Interface edits in a minibinder against a Nitrospinaceae recombinase domain protein

The target was a resolvase/invertase-type recombinase catalytic domain-containing protein from Nitrospinaceae, possibly a single domain of it.

Target sequence: MADPPDIDIERRLEDLHTAANKLNIEVVFSDLSDPEFPAKSGLCKIHGRDIILLDRTLPPAQQIEVLLETLRQFDLETIFLAAWIRDRLERPET

Starting binder sequence: MKRLVIEFEFHDGSGEDSLVLEADPENKSLLLYFLFKYLKEIEADSSVYPSAVTVYKDGDEIFAMSGDDLRDKTPKEIRDAVREVLNQ

The two are predicted to dock like this:
């Protein structure tokens, strides 16, 4: 398969947001570059609900990586995923 | 097992309410981020005020601030006090 480079970043992000939604995970976009609010993108719970805090100032390719790494922590056998997500998550990190 | 919890209690027009924030230690900055944002939102709403902030690590209470002590602090001062405890 000779797919082009990741030129459809927006579609990949949409697929990842769909996957998070199927897992009942809320994705919160925020500007985390503010030195008064020094936080890194990651996962927490608020009132029992899973929340991904995602830094909207990250380049889109990095946003994809954050979402992938976070989703790796969940049981993905319960949902249908876009094929590229499942393929990427079954590979070890570099 | 190694879980950080912040219980944030506040009073609004309908009575006492609370929010519970939880994360693994590697995500403690998210807890501070959301605590600070909620404190700032409450500061901007004169009909709501904070009543207590309690922090637990693995079920053990490691920080508590309430009453006049809490009301005398800015959102930044409260977040910074919690941050110091989480970094111990």
């Amino acid at each position: 398969m000779a797919d082009p480079p990741d030129i459809d970043i927006e579609r990949r992000l949409e697929d990842l947001h769909t996957a998070a939604n199927k897992l009942n995970i809320e994705v919160v976009f925020s500007d985390l570059s503010d030195p008064e609010f020094p936080a890194k993108s990651g996962l927490c719970k608020i009132h029992g609900r899973d929340i991904i805090l995602l830094d909207r100032t990250l380049p889109p390719a990095q946003q994809i990586e954050v979402l992938l790494e976070t989703l790796r922590q969940f049981d993905l056998e319960t949902i249908f995923l876009a094929a590229w997500i499942r393929d990427r998550l079954e590979r070890p990190e570099t | 097992m190694k879980r950080l919890v912040i219980e944030f209690e506040f009073h609004d027009g309908s009575g006492e309410d609370s929010l519970v924030l939880e994360a693994d230690p590697e995500n403690k900055s998210l807890l501070l981020y959301f605590l600070f944002k909620y404190l700032k939102e409450i500061e901007a709403d004169s009909s709501v005020y904070p009543s207590a902030v309690t922090v637990y690590k693995d079920g053990d209470e490691i920080f508590a601030m309430s009453g006049d002590d809490l009301r005398d602090k800015t959102p930044k001062e409260i977040r910074d006090a919690v941050r110091e405890v989480l970094n111990q």

Nothing was measured here; every structure and outcome is a computed prediction.

Candidate 1. L21F/Y33T/F36Y edited the starting binder, the first incumbent. Its strand residue L21 touched target I46. In its first helix, F36 met target F37, while Y33 hydrogen-bonded to target S30 and lay against L32, F37, A39 and L53. For binding, the edits were predicted to be severely detrimental. No reliable complex emerged. Threonine probably could not fill the space left by the ring, though the other edits may have contributed.

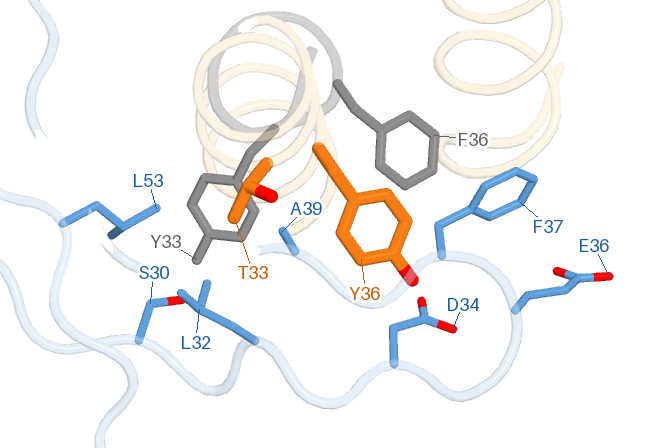
Y33T and F36Y near target S30, L32, F37, A39 and L53, with old side chains gray, new ones orange and target residues blue. In every panel, a dashed line is a polar contact in that particular model; only those that persist from model to model count as bonds in the text.

Candidate 2. L19G/L30H/Y33P replaced binder Y33 along with L19, a strand residue grazing target H47, and L30, a first-helix residue resting on target G42, L43, C44 and L53. When this was modeled, the complex was greatly destabilized, leaving no trustworthy pose. Each edit was a plausible cause: glycine loosens strands, histidine brings polarity to a greasy patch, and proline disrupts helices.

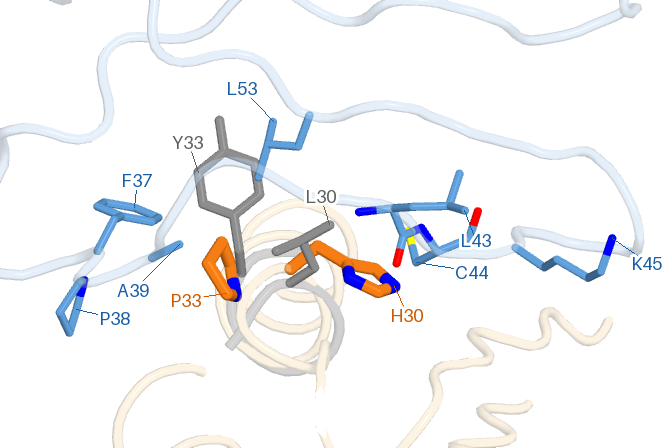
L30H and Y33P, overlaid on the incumbent's pose, near target F37, A39, L43, C44 and L53.

Candidate 3. In S18A/S29P/R79Q, binder S18 had only brushed target H47. S29, early in the first helix, had touched target A39 and hydrogen-bonded to the target K40 backbone; R79, in the third helix, had bonded to the target E36 backbone. There was reason to expect far weaker binding. The binder could not be placed with confidence, perhaps because proline and the shorter glutamine gave up those bonds to the target's loop.

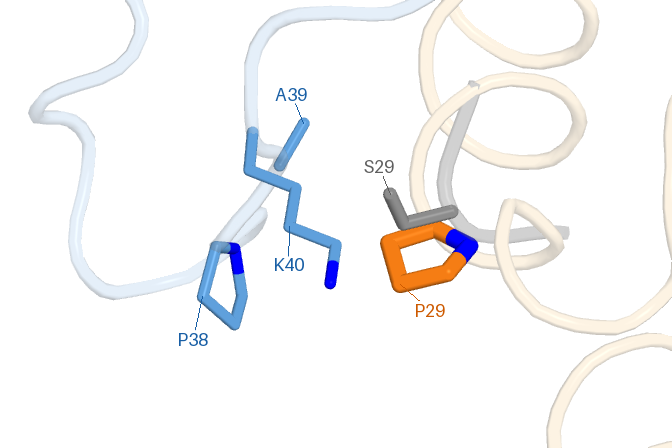
S29P beside target P38, A39 and K40.

Candidate 4. E22M/S29Y/F34L changed binder S29, the strand residue E22, which paired with target K45, and the first-helix residue F34, which covered target C44, I46, I51 and L53. The variant was predicted to bind less strongly than the incumbent. M22 kept the pairing, which runs through the backbone. Y29 lay along target F37, P38 and A39 without serine's hydrogen bond, and L34 reached only C44 and I46. Binder N27 switched its bond from target L43 to K40, and binder L30 lost target L43 and C44, suggesting a shifted helix.

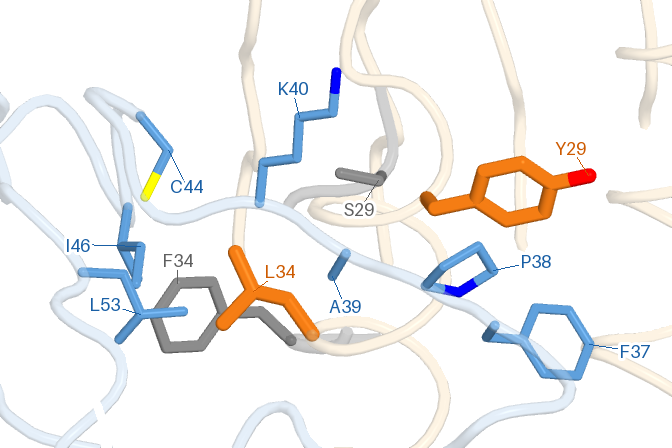
F34L and S29Y with target F37, P38, A39, C44, I46 and L53.

Candidate 5. N27D/F36A/R79K altered binder F36 and R79, the partners of target F37 and E36, and the loop residue N27, which hydrogen-bonded to the target L43 backbone. Predicted recognition of the target was essentially intact, and the incumbent stayed. D27 traded its bond for contact with target G42, A36 still reached F37, and K79 only skimmed E36. A new salt bridge from binder K40 to target E36 may have compensated.

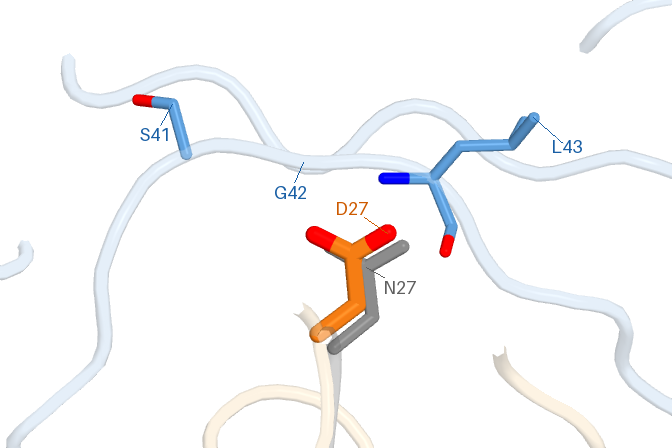
N27D beside target S41, G42 and L43.

Candidate 6. K28Y/F34Y/F36L lay entirely in the binder's first helix, where K28 had no lasting target partner, F34 covered the hydrophobic patch around target I46, and F36 touched target F37. The edits made predicted binding stronger, and this became the incumbent. Y28 remained unengaged, Y34 kept only target C44 and I46, and L36 held on to F37, now joined by binder K40. These contacts did not explain the gain or single out an edit.

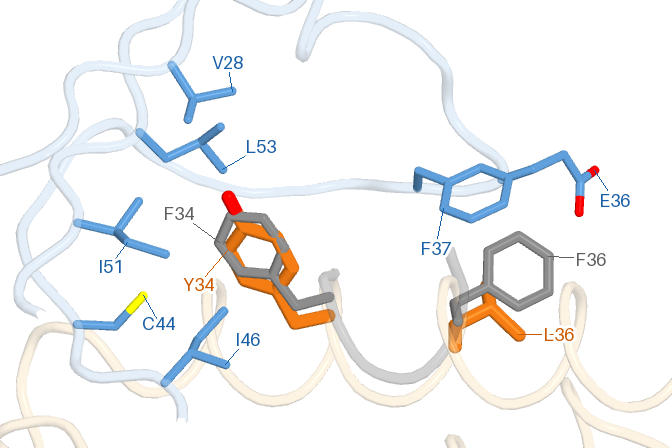
F34Y and F36L with target F37, C44, I46, I51 and L53.

Candidate 7. K40L/S47D/D80A replaced binder K40, the first-helix residue leaning on target F37, plus S47 in a loop and D80 in the third helix, neither in regular contact with the target. For binding, the set was predicted to be strongly detrimental. None of the new residues engaged the target. Leucine may have lacked lysine's reach, but that small lost contact hardly explained so large a drop.

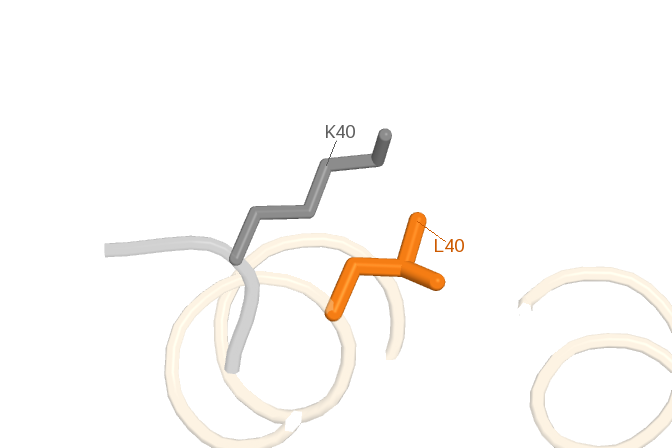
K40L, with the earlier binder overlaid on the new pose and no target residue near enough to draw.

Candidate 8. S29V/L30S/Y33M changed the binder residues that held the target K40 backbone, the G42–C44 stretch and the S30/L32 region, respectively. When it was modeled, the complex was badly destabilized, with no dependable arrangement. Valine has no hydroxyl, serine offers little nonpolar surface and methionine has no ring, so the helix probably lost several anchors together.

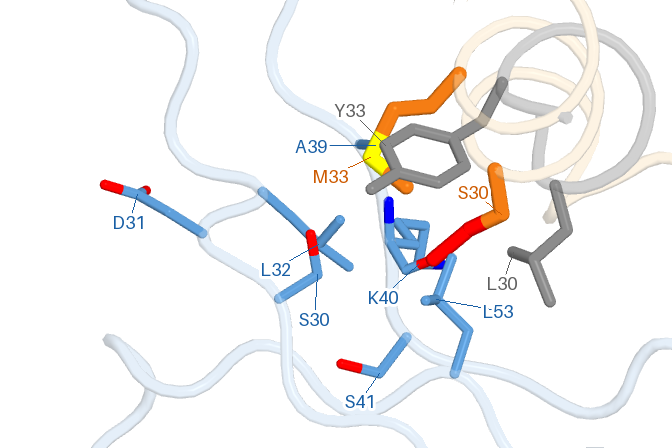
L30S and Y33M among target S30, L32, A39, K40 and L53.

Candidate 9. Before L19E/K40E/R79K, binder L19 rested on target H47, binder K40 touched target F37, and binder R79 bonded to the target E36 backbone. There was reason to expect weaker binding. E19 only grazed target I46 and H47, E40 was disengaged, and K79 lay against F37, while binder Y34 gained target L53. Since R79K had been tolerated in candidate 5, the glutamates were likelier causes; E40 may have been repelled by target E36.

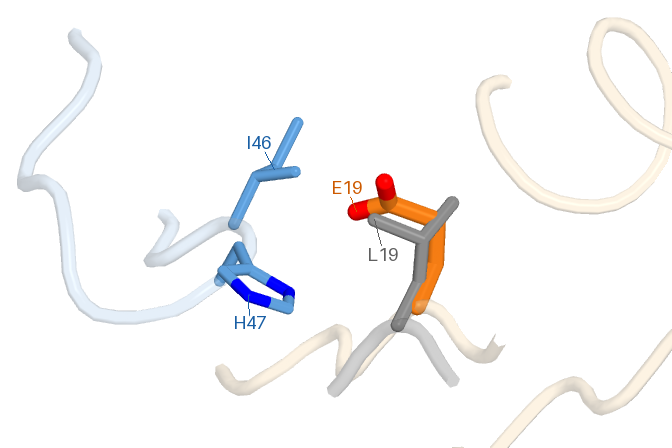
L19E beside target I46 and H47.

Candidate 10. S29D/Y33F/Y34H edited binder S29 and Y33, hydrogen-bonded to the target K40 backbone and S30 respectively, and Y34, which sat on target C44 and I46. The variant was predicted to bind far less strongly than the incumbent. Its placement was too uncertain to read contacts. Aspartate cannot ordinarily donate a hydrogen bond, phenylalanine lacks the hydroxyl, and histidine is rather polar for that patch; any could have mattered.

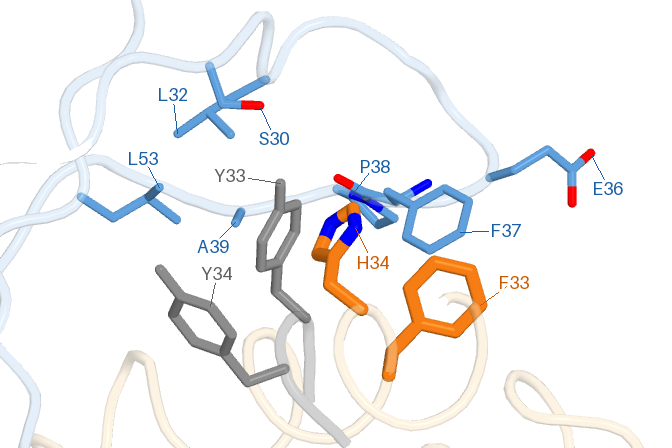
Y34H and Y33F, overlaid on the incumbent's pose, near target S30, L32, F37, A39 and L53.

Candidate 11. Y33F/L36S/K40G changed binder Y33, L36 and K40, all of which touched target F37. Predicted recognition of the target was much poorer. F33 kept target L32, A39 and L53 but lost S30 and F37, and neither S36 nor G40 reached the target. Binder R79 picked up F37 and binder Y34 gained L53, evidently too little. Uncovering F37 was a likely cost, and glycine may also have weakened the helix.

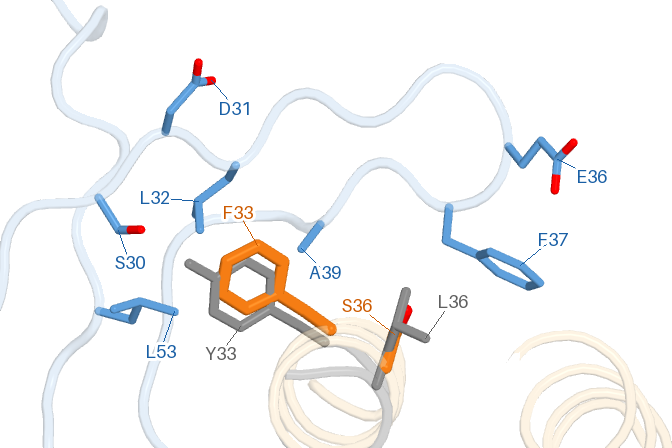
Y33F and L36S with target S30, L32, F37, A39 and L53.

Candidate 12. E22Y/L30V/Y33F replaced binder E22 opposite target K45, L30 over target G42–C44 and L53, and Y33 with its bond to target S30. The edits made predicted binding little different, and were not kept. Y22 preserved the strand pairing, V30 gave up only L43, and F33 retained the nonpolar contacts. Binder N27 and Y34 gained target G42 and L53, respectively. The Y33 hydroxyl thus seemed dispensable here, pointing toward the accompanying edits in candidates 10 and 11.

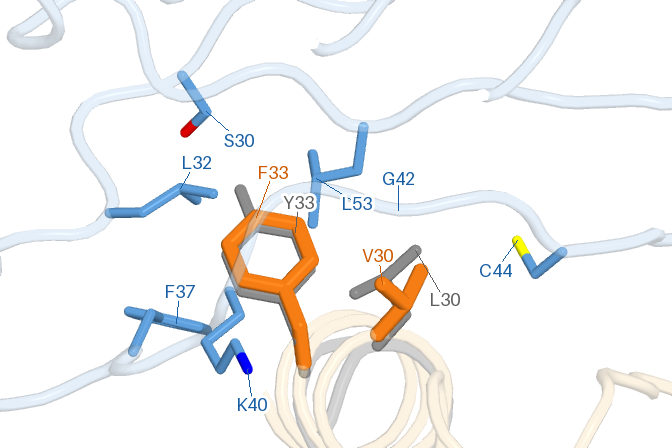
Y33F and L30V with target S30, L32, F37, G42, C44 and L53.

Candidate 13. L19Q/A23M/Y33V altered binder L19 at target H47, the small strand residue A23 against target C44, and Y33 over target L32 and L53. For binding, the combination was predicted to be highly detrimental. No credible pose was found, as with every other nonaromatic replacement of Y33. Losing the ring was a likely cause, and methionine may also have crowded C44.

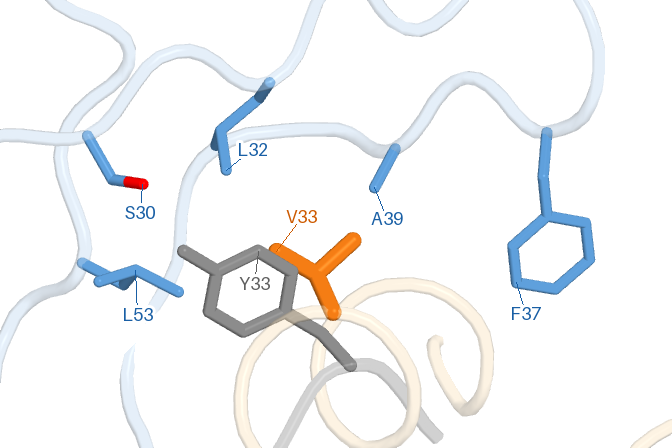
Y33V near target S30, L32, F37, A39 and L53.

Candidate 14. A23V/K40L/R79K changed the binder's partners for target C44, F37 and E36, in that order. When it was modeled, the complex was sharply destabilized. V23 hardly reached C44, and L40 and K79 were disengaged. Binder L21 and Y34 gained target C44 and L53, but binder N27 and L30 both lost target L43. Branched valine may have pried this edge open, although K40L had also appeared in candidate 7's large drop.

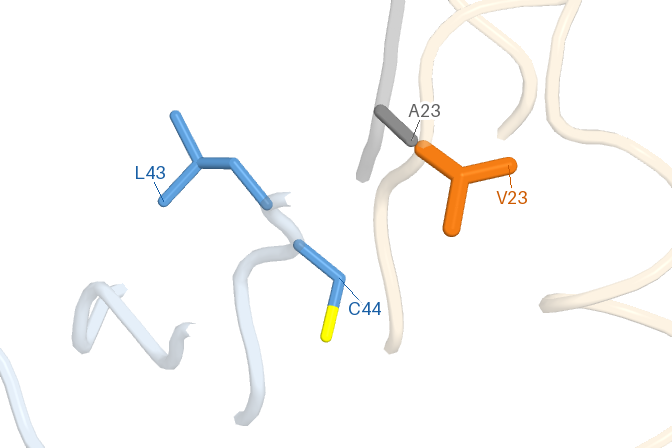
A23V beside target L43 and C44.

Candidate 15. A23V/N27R/L30E replaced binder A23, N27 and L30, which together held the target's G42–C44 stretch. There was reason to expect much weaker binding. The model settled on no convincing complex. Burying glutamate against target L53 would probably be costly, and the larger residues at binder positions 23 and 27 may have added crowding.

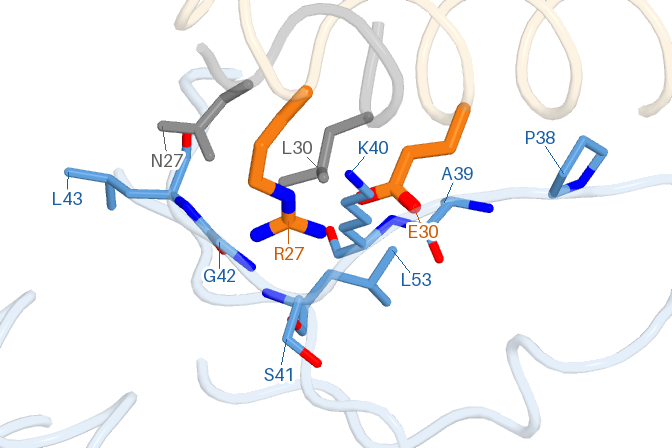
L30E and N27R, overlaid on the incumbent's pose, near target K40, G42, L43 and L53.

Candidate 16. In D24T/K37V/K76H, the binder's loop residue D24 and first-helix residue K37 had only skimmed target Q73 and F37, respectively, while third-helix K76 had formed a salt bridge with target E36. The variant was predicted to bind far less strongly than the incumbent. No pose could be trusted. Shorter, mostly neutral histidine probably could not keep the bridge, though valine's poor fit to helices offered another explanation.

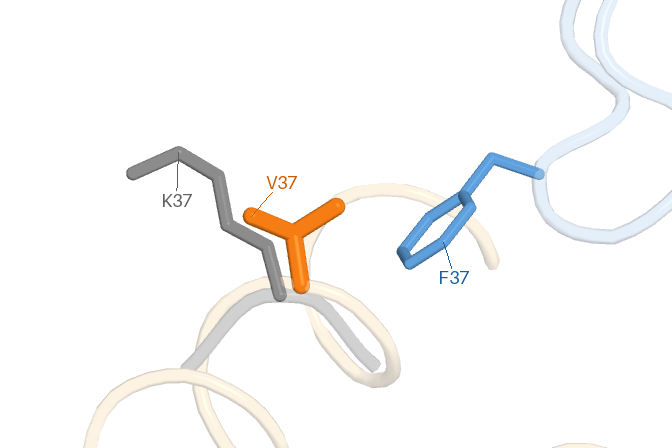
K37V, overlaid on the incumbent's pose, beside target F37.

Candidate 17. L30V/R79Y/D80Y changed binder L30 over target G42–C44 and L53, R79 at the target E36 backbone, and D80, which had no stable partner. Predicted recognition of the target was better, making this the incumbent. V30 kept G42, C44 and L53, Y79 lay against target F37, and Y80 hydrogen-bonded to E36. Binder N27 gained target G42 and Y34 gained I51 and L53, while binder Y33 lost F37 and A39 and binder K40 lost F37. Because L30V had been part of a neutral set, the tyrosines plausibly helped by taking over the target's loop, but no edit was isolated.

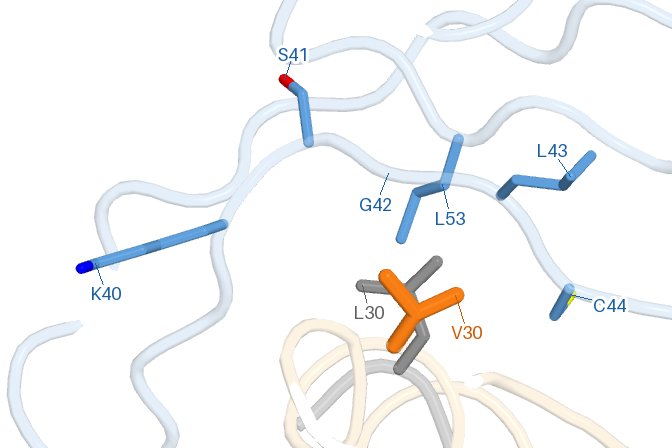
L30V among target G42, L43, C44 and L53.

Candidate 18. S18P/V30I/D72S edited binder S18, at the fringe of target H47, V30 on target G42, C44 and L53, and D72, an unengaged second-helix residue. The edits left predicted binding about the same, and were not kept. P18 and I30 matched their predecessors' contacts and S72 stayed clear, while binder N27 lost target G42 and Y34 lost I51. Position 30 apparently accepted any of these branched aliphatic residues.

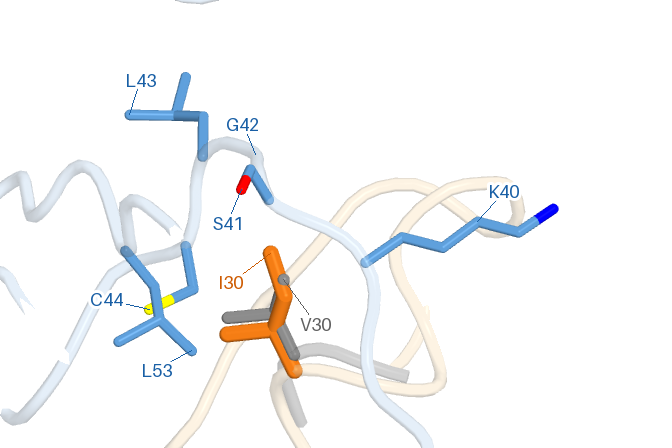
V30I among target G42, L43, C44 and L53.

The best design overall was candidate 17, carrying K28Y/L30V/F34Y/F36L/R79Y/D80Y. It had a confidently modeled interface and was predicted to bind better than the start.

Final binder sequence: MKRLVIEFEFHDGSGEDSLVLEADPENYSVLLYYLLKYLKEIEADSSVYPSAVTVYKDGDEIFAMSGDDLRDKTPKEIYYAVREVLNQ

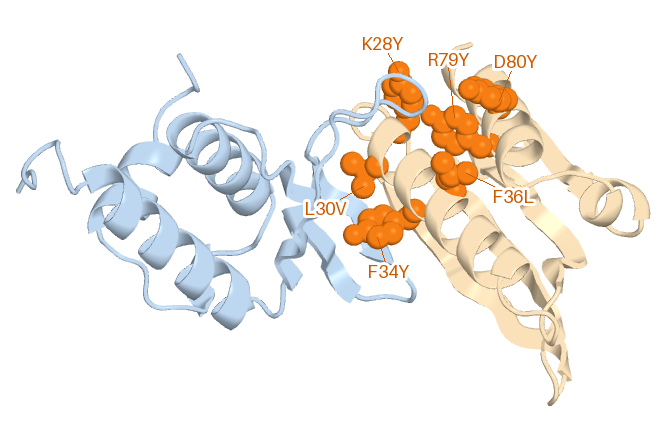
The final complex, with the target pale blue, the binder pale orange and side chains that differ from the start as orange spheres.

The predictions favored a binder strand paired through the backbones of V20 and E22 with target H47 and K45. The side chain at binder position 22 could vary without breaking that pairing. Binder L19 and L21 covered target H47 and I46, and position 23 was best left as alanine against target C44.

On the target's hydrophobic face, they favored leucine, valine or isoleucine at binder position 30 and phenylalanine or tyrosine at 33 and 34, together covering target L32, C44, I46, I51 and L53. Binder S29 and N27 supplied small polar groups for the target K40 and L43 backbones, although aspartate was tolerated at 27 in one set. At target E36 and F37, the favored arrangement combined a nonpolar binder residue at 36, a salt bridge from K76, tyrosines at 79 and 80, and a hydrogen bond from R83 to the E36 backbone.

In the binder, the predictions argued against polar or charged residues at 30, nonaromatic residues at 33, leucine or histidine at 34, extra bulk at 23, and replacing S29, K40 or K76. Every candidate combined several edits, so these preferences remain inferences, with the K76 preference resting on a single set.